Q: The target is a YolD-like family protein from Bacillaceae: MLEHFYTIVKQWQEKNTLLRVSYSKKKVGQIVFSGRVLQVSENQQQLLIYNVDKKSVESIDVHAIDDMIPFEE
The starting antibody Fv, with its heavy (HC) and light (LC) chains each numbered sequentially, is: VH: EVQLVQSGAEVKKPGESLKISCKGSGYNFNGGRIGWVRQMPGKGLEWMGLIIIDRSKTEYSPSFQGQVTISADKSITTAYLQWSSLKASDTAMYYCARWRWFPSGFEISWGQGTLVTVSS VL: DIVMTQTPLSSPVTLGQPASISCRSSQSVYSESLGNRLSWLQQRPGQPPRLLIYEASRRASGVPDRFSGSGAGTDFTLKISRVEAEDVGVYYCMQDRKYRSTFGGGTKVEIK

Backbone model:
């Protein structure tokens, strides 16, 4: 159920939680990076995540996410 | 398909070293985490610890801290559990498991287990 | 570490009758980052464990709806509404608040 997921994501966004994100990107394959949630898209199909490793913004399809690991601090 | 394939059964003597393996395939092994679980004969499950693969960050149960080493080799998508000096009380089945949290749920995928027997 | 206490140790059940398993944690398993961190596992004889329930009450993929979980905080229950022969095995609760997991002692479900 994605509503529970978005409740948690909103808390991450509010607290600027650092995450380790693993996802599948078309034509690239599997990607892992550290990031902070900037925004949930209006249609709730994508997360905008600041990629701390590359200093860029990623638009990530929520259904492509394989794992999300919040850092304890 | 996701698979965690563990190394084969081991028969060892007290004092010997041992390193058992867990090879992941069918998913982004390097972007995930692997936990290890012990099950002594006729007993329940005991969580030993985990590793966050790409960071090489380990967390151990207090009962296993200093007793084993958890590690991984990203180039061959393999996690390891290692003893420097085995005891008879280390006789058990050892499972590796992949934990993941994702938008539509939570999943634990298990290896087939590695039976370790330590006896004189 | 969070201690997980399961009762009963053994639950012999007549086929088609319900079973209920309790799990109590020594402290809350609620994570602000990830919600309730309580899972139920099933281990059939000779097999690795299998995830049944996560986040206290959510069924994992492919788990029949005769399995249900409830509870919050420190007290949790797994129910099997009608036990079938394939349900024989040992059931464990597990918490994974943060990265440090612990298991309950297990409950053996068997047909009497």

A: All structures and outcomes discussed here are computed predictions, unverified by measurement.

Q: What does HC R98F/S104N do?

A: It ranks lower than the starting design, which remains the reference. In CDR-H3, HC Arg98 forms a salt bridge with target Asp66, while HC Ser104 grazes target Met1 and Leu2. The altered antibody cannot be placed reliably on the target. Phenylalanine cannot pair with an acid as arginine does, a plausible cost, but either substitution could be responsible.

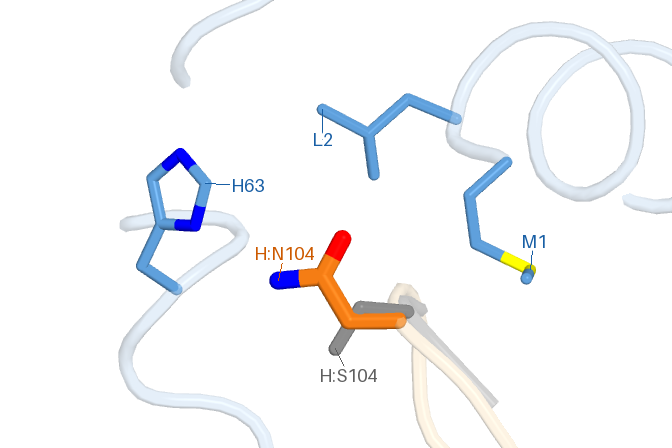
HC S104N near target Met1, Leu2 and His63, with the old side chain gray, the new one orange and target residues blue. Here and below, any dashes link polar atoms that lie close in one sampled model; a bond that most other predictions lack is treated as absent in the text.

Q: What about HC W101Y with LC S33L?

A: The pair is predicted to boost binding and becomes the reference. HC Tyr101 keeps tryptophan's backbone hydrogen bonds to target Asp67 and Met68 and its packing against Phe5 and Trp12, though not Ile8. In CDR-L1, LC Leu33 retains serine's backbone bond to target Trp12 and contact with Pro70, and adds packing against Trp12 and Glu73. The larger nonpolar side chain may cover this patch better. Elsewhere, LC Arg97 gains a salt bridge to target Glu73, and HC Asn28 a hydrogen bond to the backbone of target Ile31.

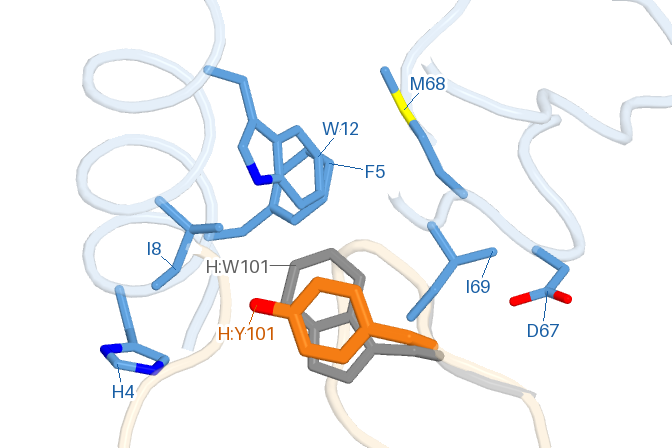
HC W101Y with target Phe5, Ile8, Trp12, Asp67 and Met68.

Q: How does LC Y99K fare?

A: Predicted affinity is lower. LC Tyr99, in CDR-L3, rests against target Ile69 and hydrogen-bonds to the backbone of Pro70. Lysine makes no lasting contact, and neighboring LC Lys98 loses its hold on target Glu73. A flexible, charged chain probably cannot replace a ring that supplies both packing and a well-placed polar group.

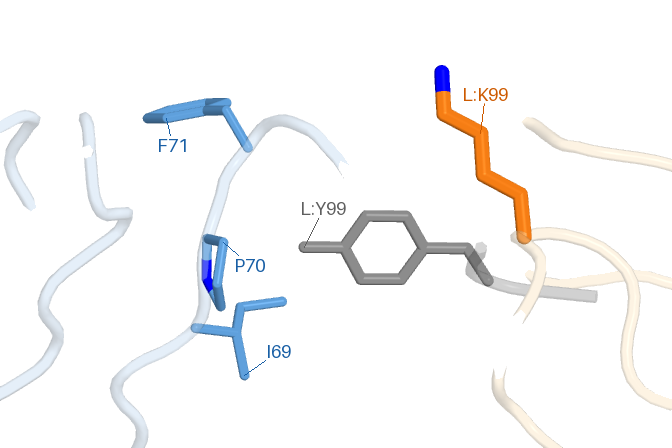
LC Y99K beside target Ile69, Pro70 and Phe71.

Q: And HC R98Q with LC L33I?

A: This design ranks far lower, with no dependable bound arrangement. Glutamine removes the charge that HC Arg98 offers target Asp66. Isoleucine branches closer to the backbone than leucine and may fit less well against target Trp12, Pro70 and Glu73. The two effects cannot be separated.

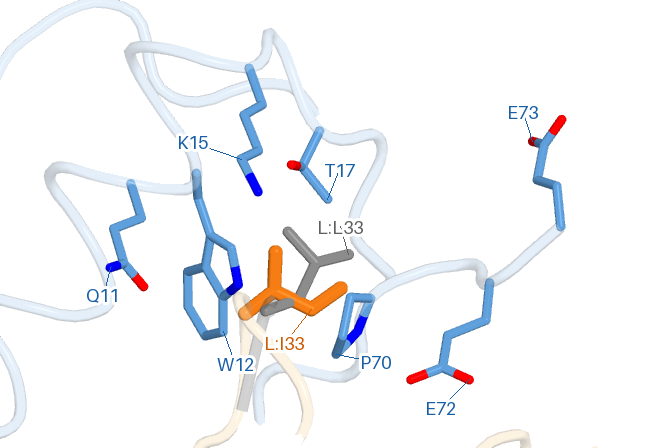
LC L33I among target Trp12, Lys15, Pro70 and Glu73.

Q: What happens with HC P103M and LC L34V?

A: They are predicted to diminish binding sharply. HC Pro103 sits against a hydrophobic patch of target Phe5, Val62 and Ile65, and LC Leu34 against target Pro70 and Glu73. The new complex is too uncertain to read. Methionine may loosen a CDR-H3 shape that proline holds, or the shorter valine may fall short of its partners.

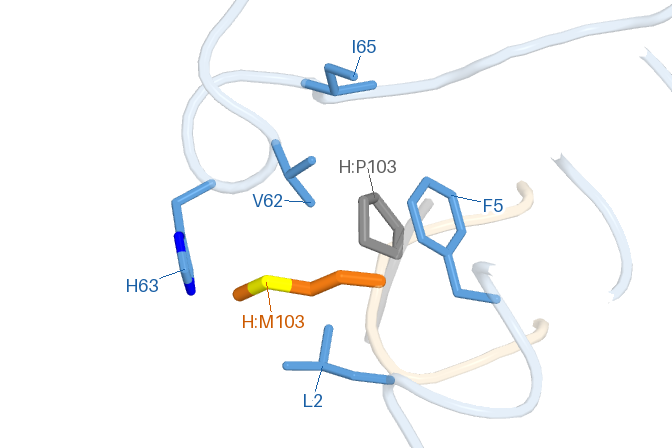
HC P103M with target Phe5, Val62 and Ile65.

Q: Where does HC R98N with LC R58L rank?

A: Lower than the reference. HC Asn98 gives up the salt bridge to target Asp66 and finds no stable replacement. In CDR-L2, LC Leu58 lies against target His4 as arginine does, and LC Tyr54 gains contact with target Met1. The missing salt bridge looks the likelier cause, although this design does not isolate it.

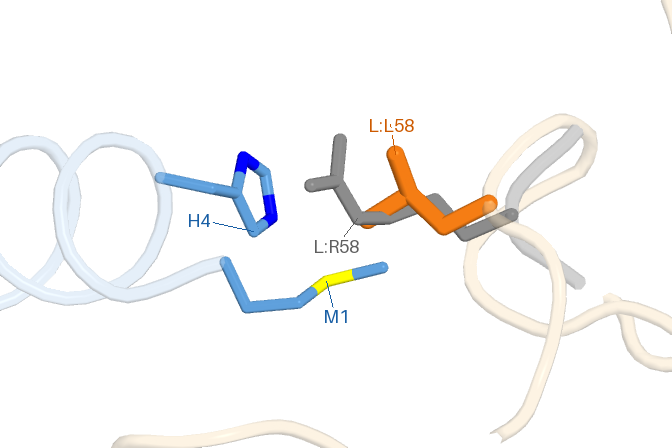
LC R58L near target Met1 and His4.

Q: What is the effect of HC R55H?

A: It is predicted to diminish binding. HC Arg55, in CDR-H2, hydrogen-bonds to target Ser34 and leans on Phe71. Histidine instead bonds to and packs against target Arg20. Contacts shift elsewhere too, including loss of the salt bridge between LC Arg97 and target Glu73. Arginine's longer reach may suit this position better.

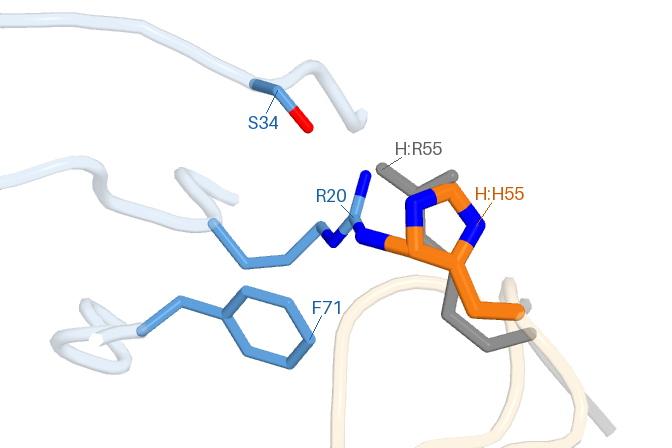
HC R55H with target Arg20, Ser34 and Phe71.

Q: How about HC G31N/R33L?

A: Predicted affinity is much lower, and no trustworthy placement emerges. In the reference's CDR-H1, the backbone of HC Gly31 hydrogen-bonds to target Arg20. HC Arg33 sits near that same positive residue but forms a salt bridge with target Asp67. Leucine removes the attraction along with any repulsion, and asparagine may disturb a backbone shape that glycine allows. Either could contribute.

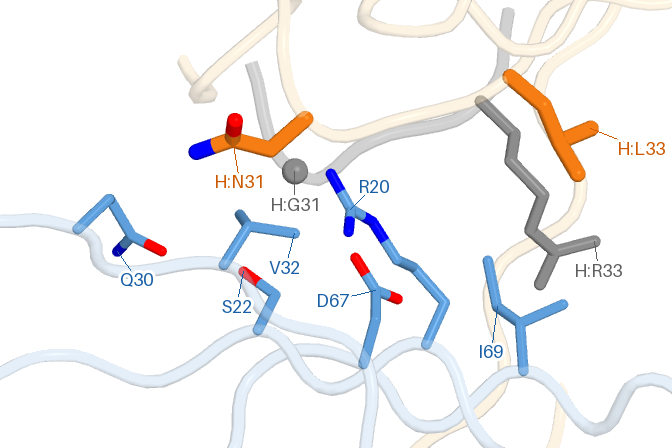
HC G31N/R33L near target Arg20, Ser22 and Asp67.

Q: What comes of HC Y101K with LC Y99R?

A: The design ranks far lower. HC Tyr101 normally covers target Phe5 and Trp12, and LC Tyr99 covers target Ile69. The new contacts cannot be assigned with confidence, but replacing both rings with charged side chains probably suits these nonpolar surfaces poorly.

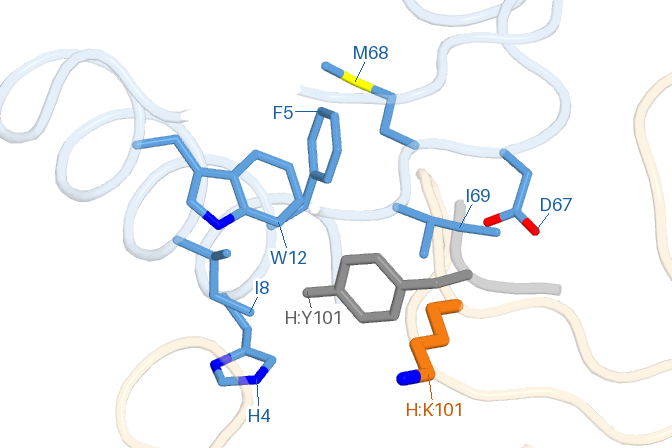
HC Y101K among target Phe5, Trp12, Asp67 and Met68.

Q: And HC Y101W, which restores tryptophan?

A: Predicted affinity is about the same, so the reference keeps tyrosine. Tryptophan makes the same backbone bonds and regains target Ile8. LC Leu33 adds contact with target Thr17, while LC Arg97 loses its salt bridge to target Glu73. Either ring appears to serve. Since this design differs from the start only by LC S33L, that leucine probably accounts for the earlier gain.

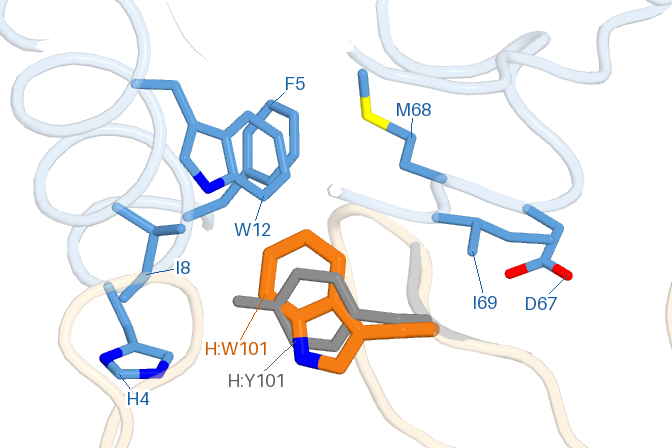
HC Y101W with target Phe5, Ile8, Trp12 and Met68.

Q: What does HC G32E with LC E32Y do?

A: It is predicted to diminish binding greatly, leaving the bound geometry unresolved. In the reference, the backbone of HC Gly32 bonds to target Arg20, and LC Glu32 forms a salt bridge with target Lys15. Tyrosine cannot keep that charge pair, and the new HC glutamate might disturb its loop or repel nearby target acids. Their shares of the loss are unknown.

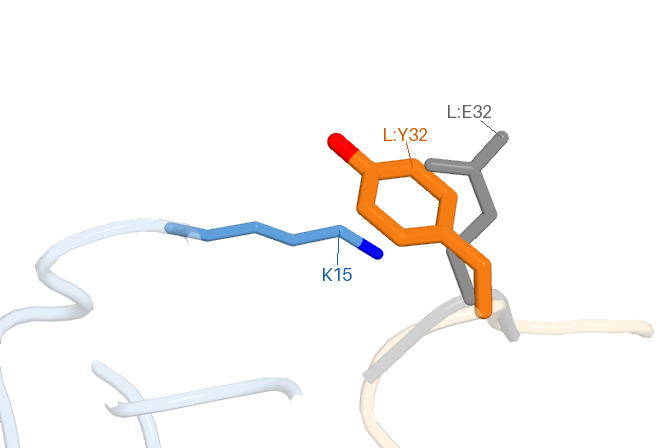
LC E32Y beside target Lys15.

Q: How does HC F102R compare?

A: It ranks higher and becomes the reference, carrying HC W101Y and LC S33L along. HC Phe102 only brushes target Phe5, Ile65 and Asp66, and arginine just skims the latter two. These contacts do not explain the gain. A positive charge near target Asp66 may help, as may removing a little-used hydrophobic ring, but no new salt bridge appears.

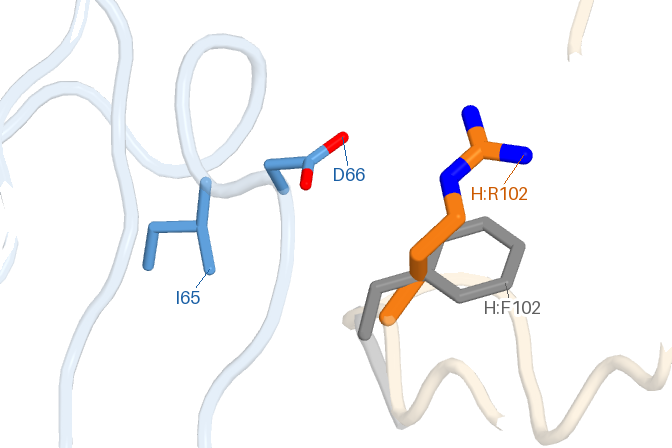
HC F102R near target Ile65 and Asp66.

Q: What about LC E32W?

A: Predicted affinity is lower. Tryptophan lies against target Lys15 where glutamate forms a salt bridge, and LC Leu33 picks up target Thr17. The added packing apparently does not make up for the lost charge pair, suggesting that an acid suits this position better than a ring.

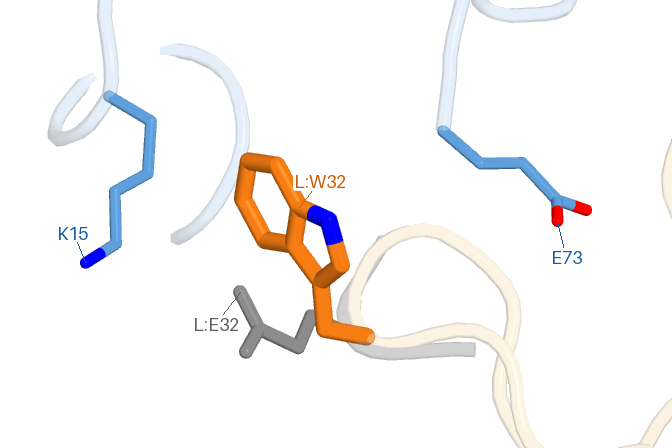
LC E32W with target Lys15 and Glu73.

Q: What follows from LC K98H?

A: The ranking is essentially unchanged, and the reference stays. LC Lys98 bonds through its backbone to target Glu73, whereas histidine makes only glancing contact with Glu72. LC Tyr99 gains packing against target Glu72, and HC Arg100 loses a hydrogen bond to the backbone of target Asp66. These changes may offset each other or simply matter little.

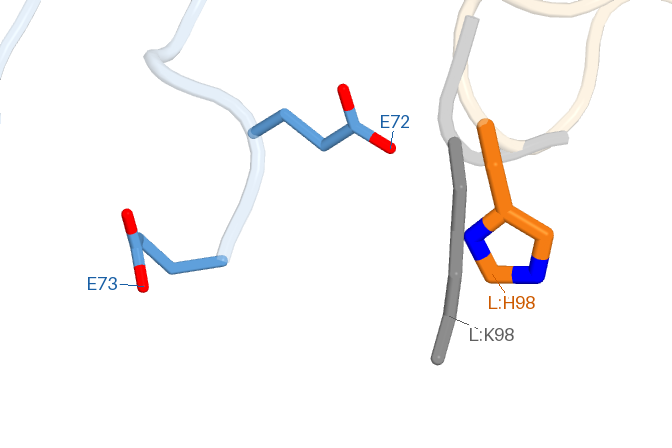
LC K98H beside target Glu72 and Glu73.

Q: And HC G32R/S104E?

A: It ranks about level with the reference and is not carried forward. HC Gly32 has no persistent target contact in this reference, and arginine only grazes target Ser22, Gln30, Asp66 and Asp67. At HC position 104, faint contacts with target Met1 and Leu2 become faint ones with Leu2 and His63. HC Asn28 loses its hydrogen bond to target Ser22. Both new side chains seem peripheral, though opposing effects could cancel.

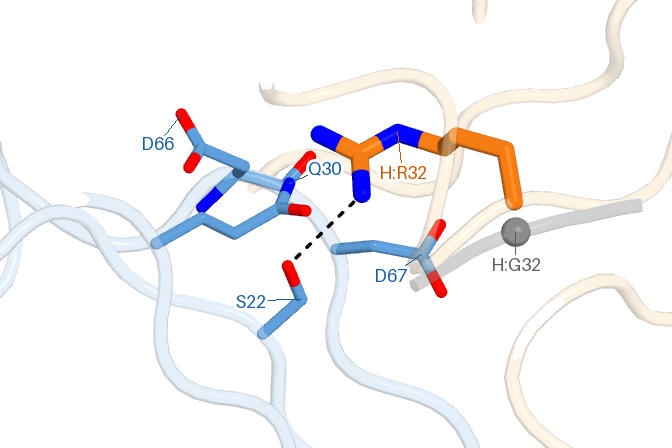
HC G32R near target Ser22, Gln30, Asp66 and Asp67.

Q: Which design ranks highest overall?

A: The one carrying HC W101Y/F102R and LC S33L. It ranks far higher than the start, with moderate confidence in its predicted interface. Its sequence is: VH: EVQLVQSGAEVKKPGESLKISCKGSGYNFNGGRIGWVRQMPGKGLEWMGLIIIDRSKTEYSPSFQGQVTISADKSITTAYLQWSSLKASDTAMYYCARWRYRPSGFEISWGQGTLVTVSS VL: DIVMTQTPLSSPVTLGQPASISCRSSQSVYSELLGNRLSWLQQRPGQPPRLLIYEASRRASGVPDRFSGSGAGTDFTLKISRVEAEDVGVYYCMQDRKYRSTFGGGTKVEIK

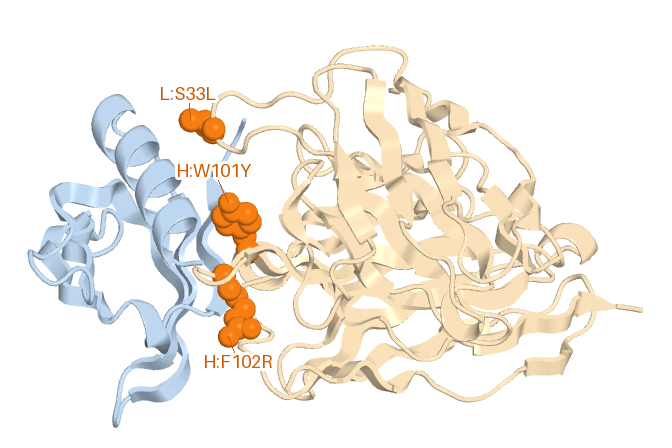
The whole final complex, with the target pale blue, the antibody pale orange, and the side chains of HC W101Y/F102R and LC S33L as orange spheres.

Q: What does this target want from a binder?

A: The predictions favor nonpolar packing flanked by matched charges. HC position 101 suits tyrosine or tryptophan, with its backbone bonded to target Asp67 and Met68. Those bonds persist in the final design, although its packing shifts to target Ile69. HC Pro103 covers target Phe5, Val62 and Ile65. LC Leu33 and Leu34 together cover target Trp12 and Pro70, and LC Tyr99 engages target Ile69 and Pro70.

Around these, the predictions favor positive residues near target Asp66, namely HC Arg100, Arg102 and probably Arg98. The case for HC Arg98 is less direct, since it is only ever replaced alongside another residue and its salt bridge is not among the final contacts. Acids face the target's bases, LC Glu32 at Lys15 and HC Asp54 at Arg20, while HC Arg55 reaches target Phe71.

The predictions disfavor lysine at LC 99, tryptophan at LC 32 and histidine at HC 55. Paired substitutions also suggest caution about putting a charge at HC 101, replacing HC Gly31, Arg33 or Pro103, or exchanging LC Leu33 and Leu34 for side chains that branch nearer the backbone.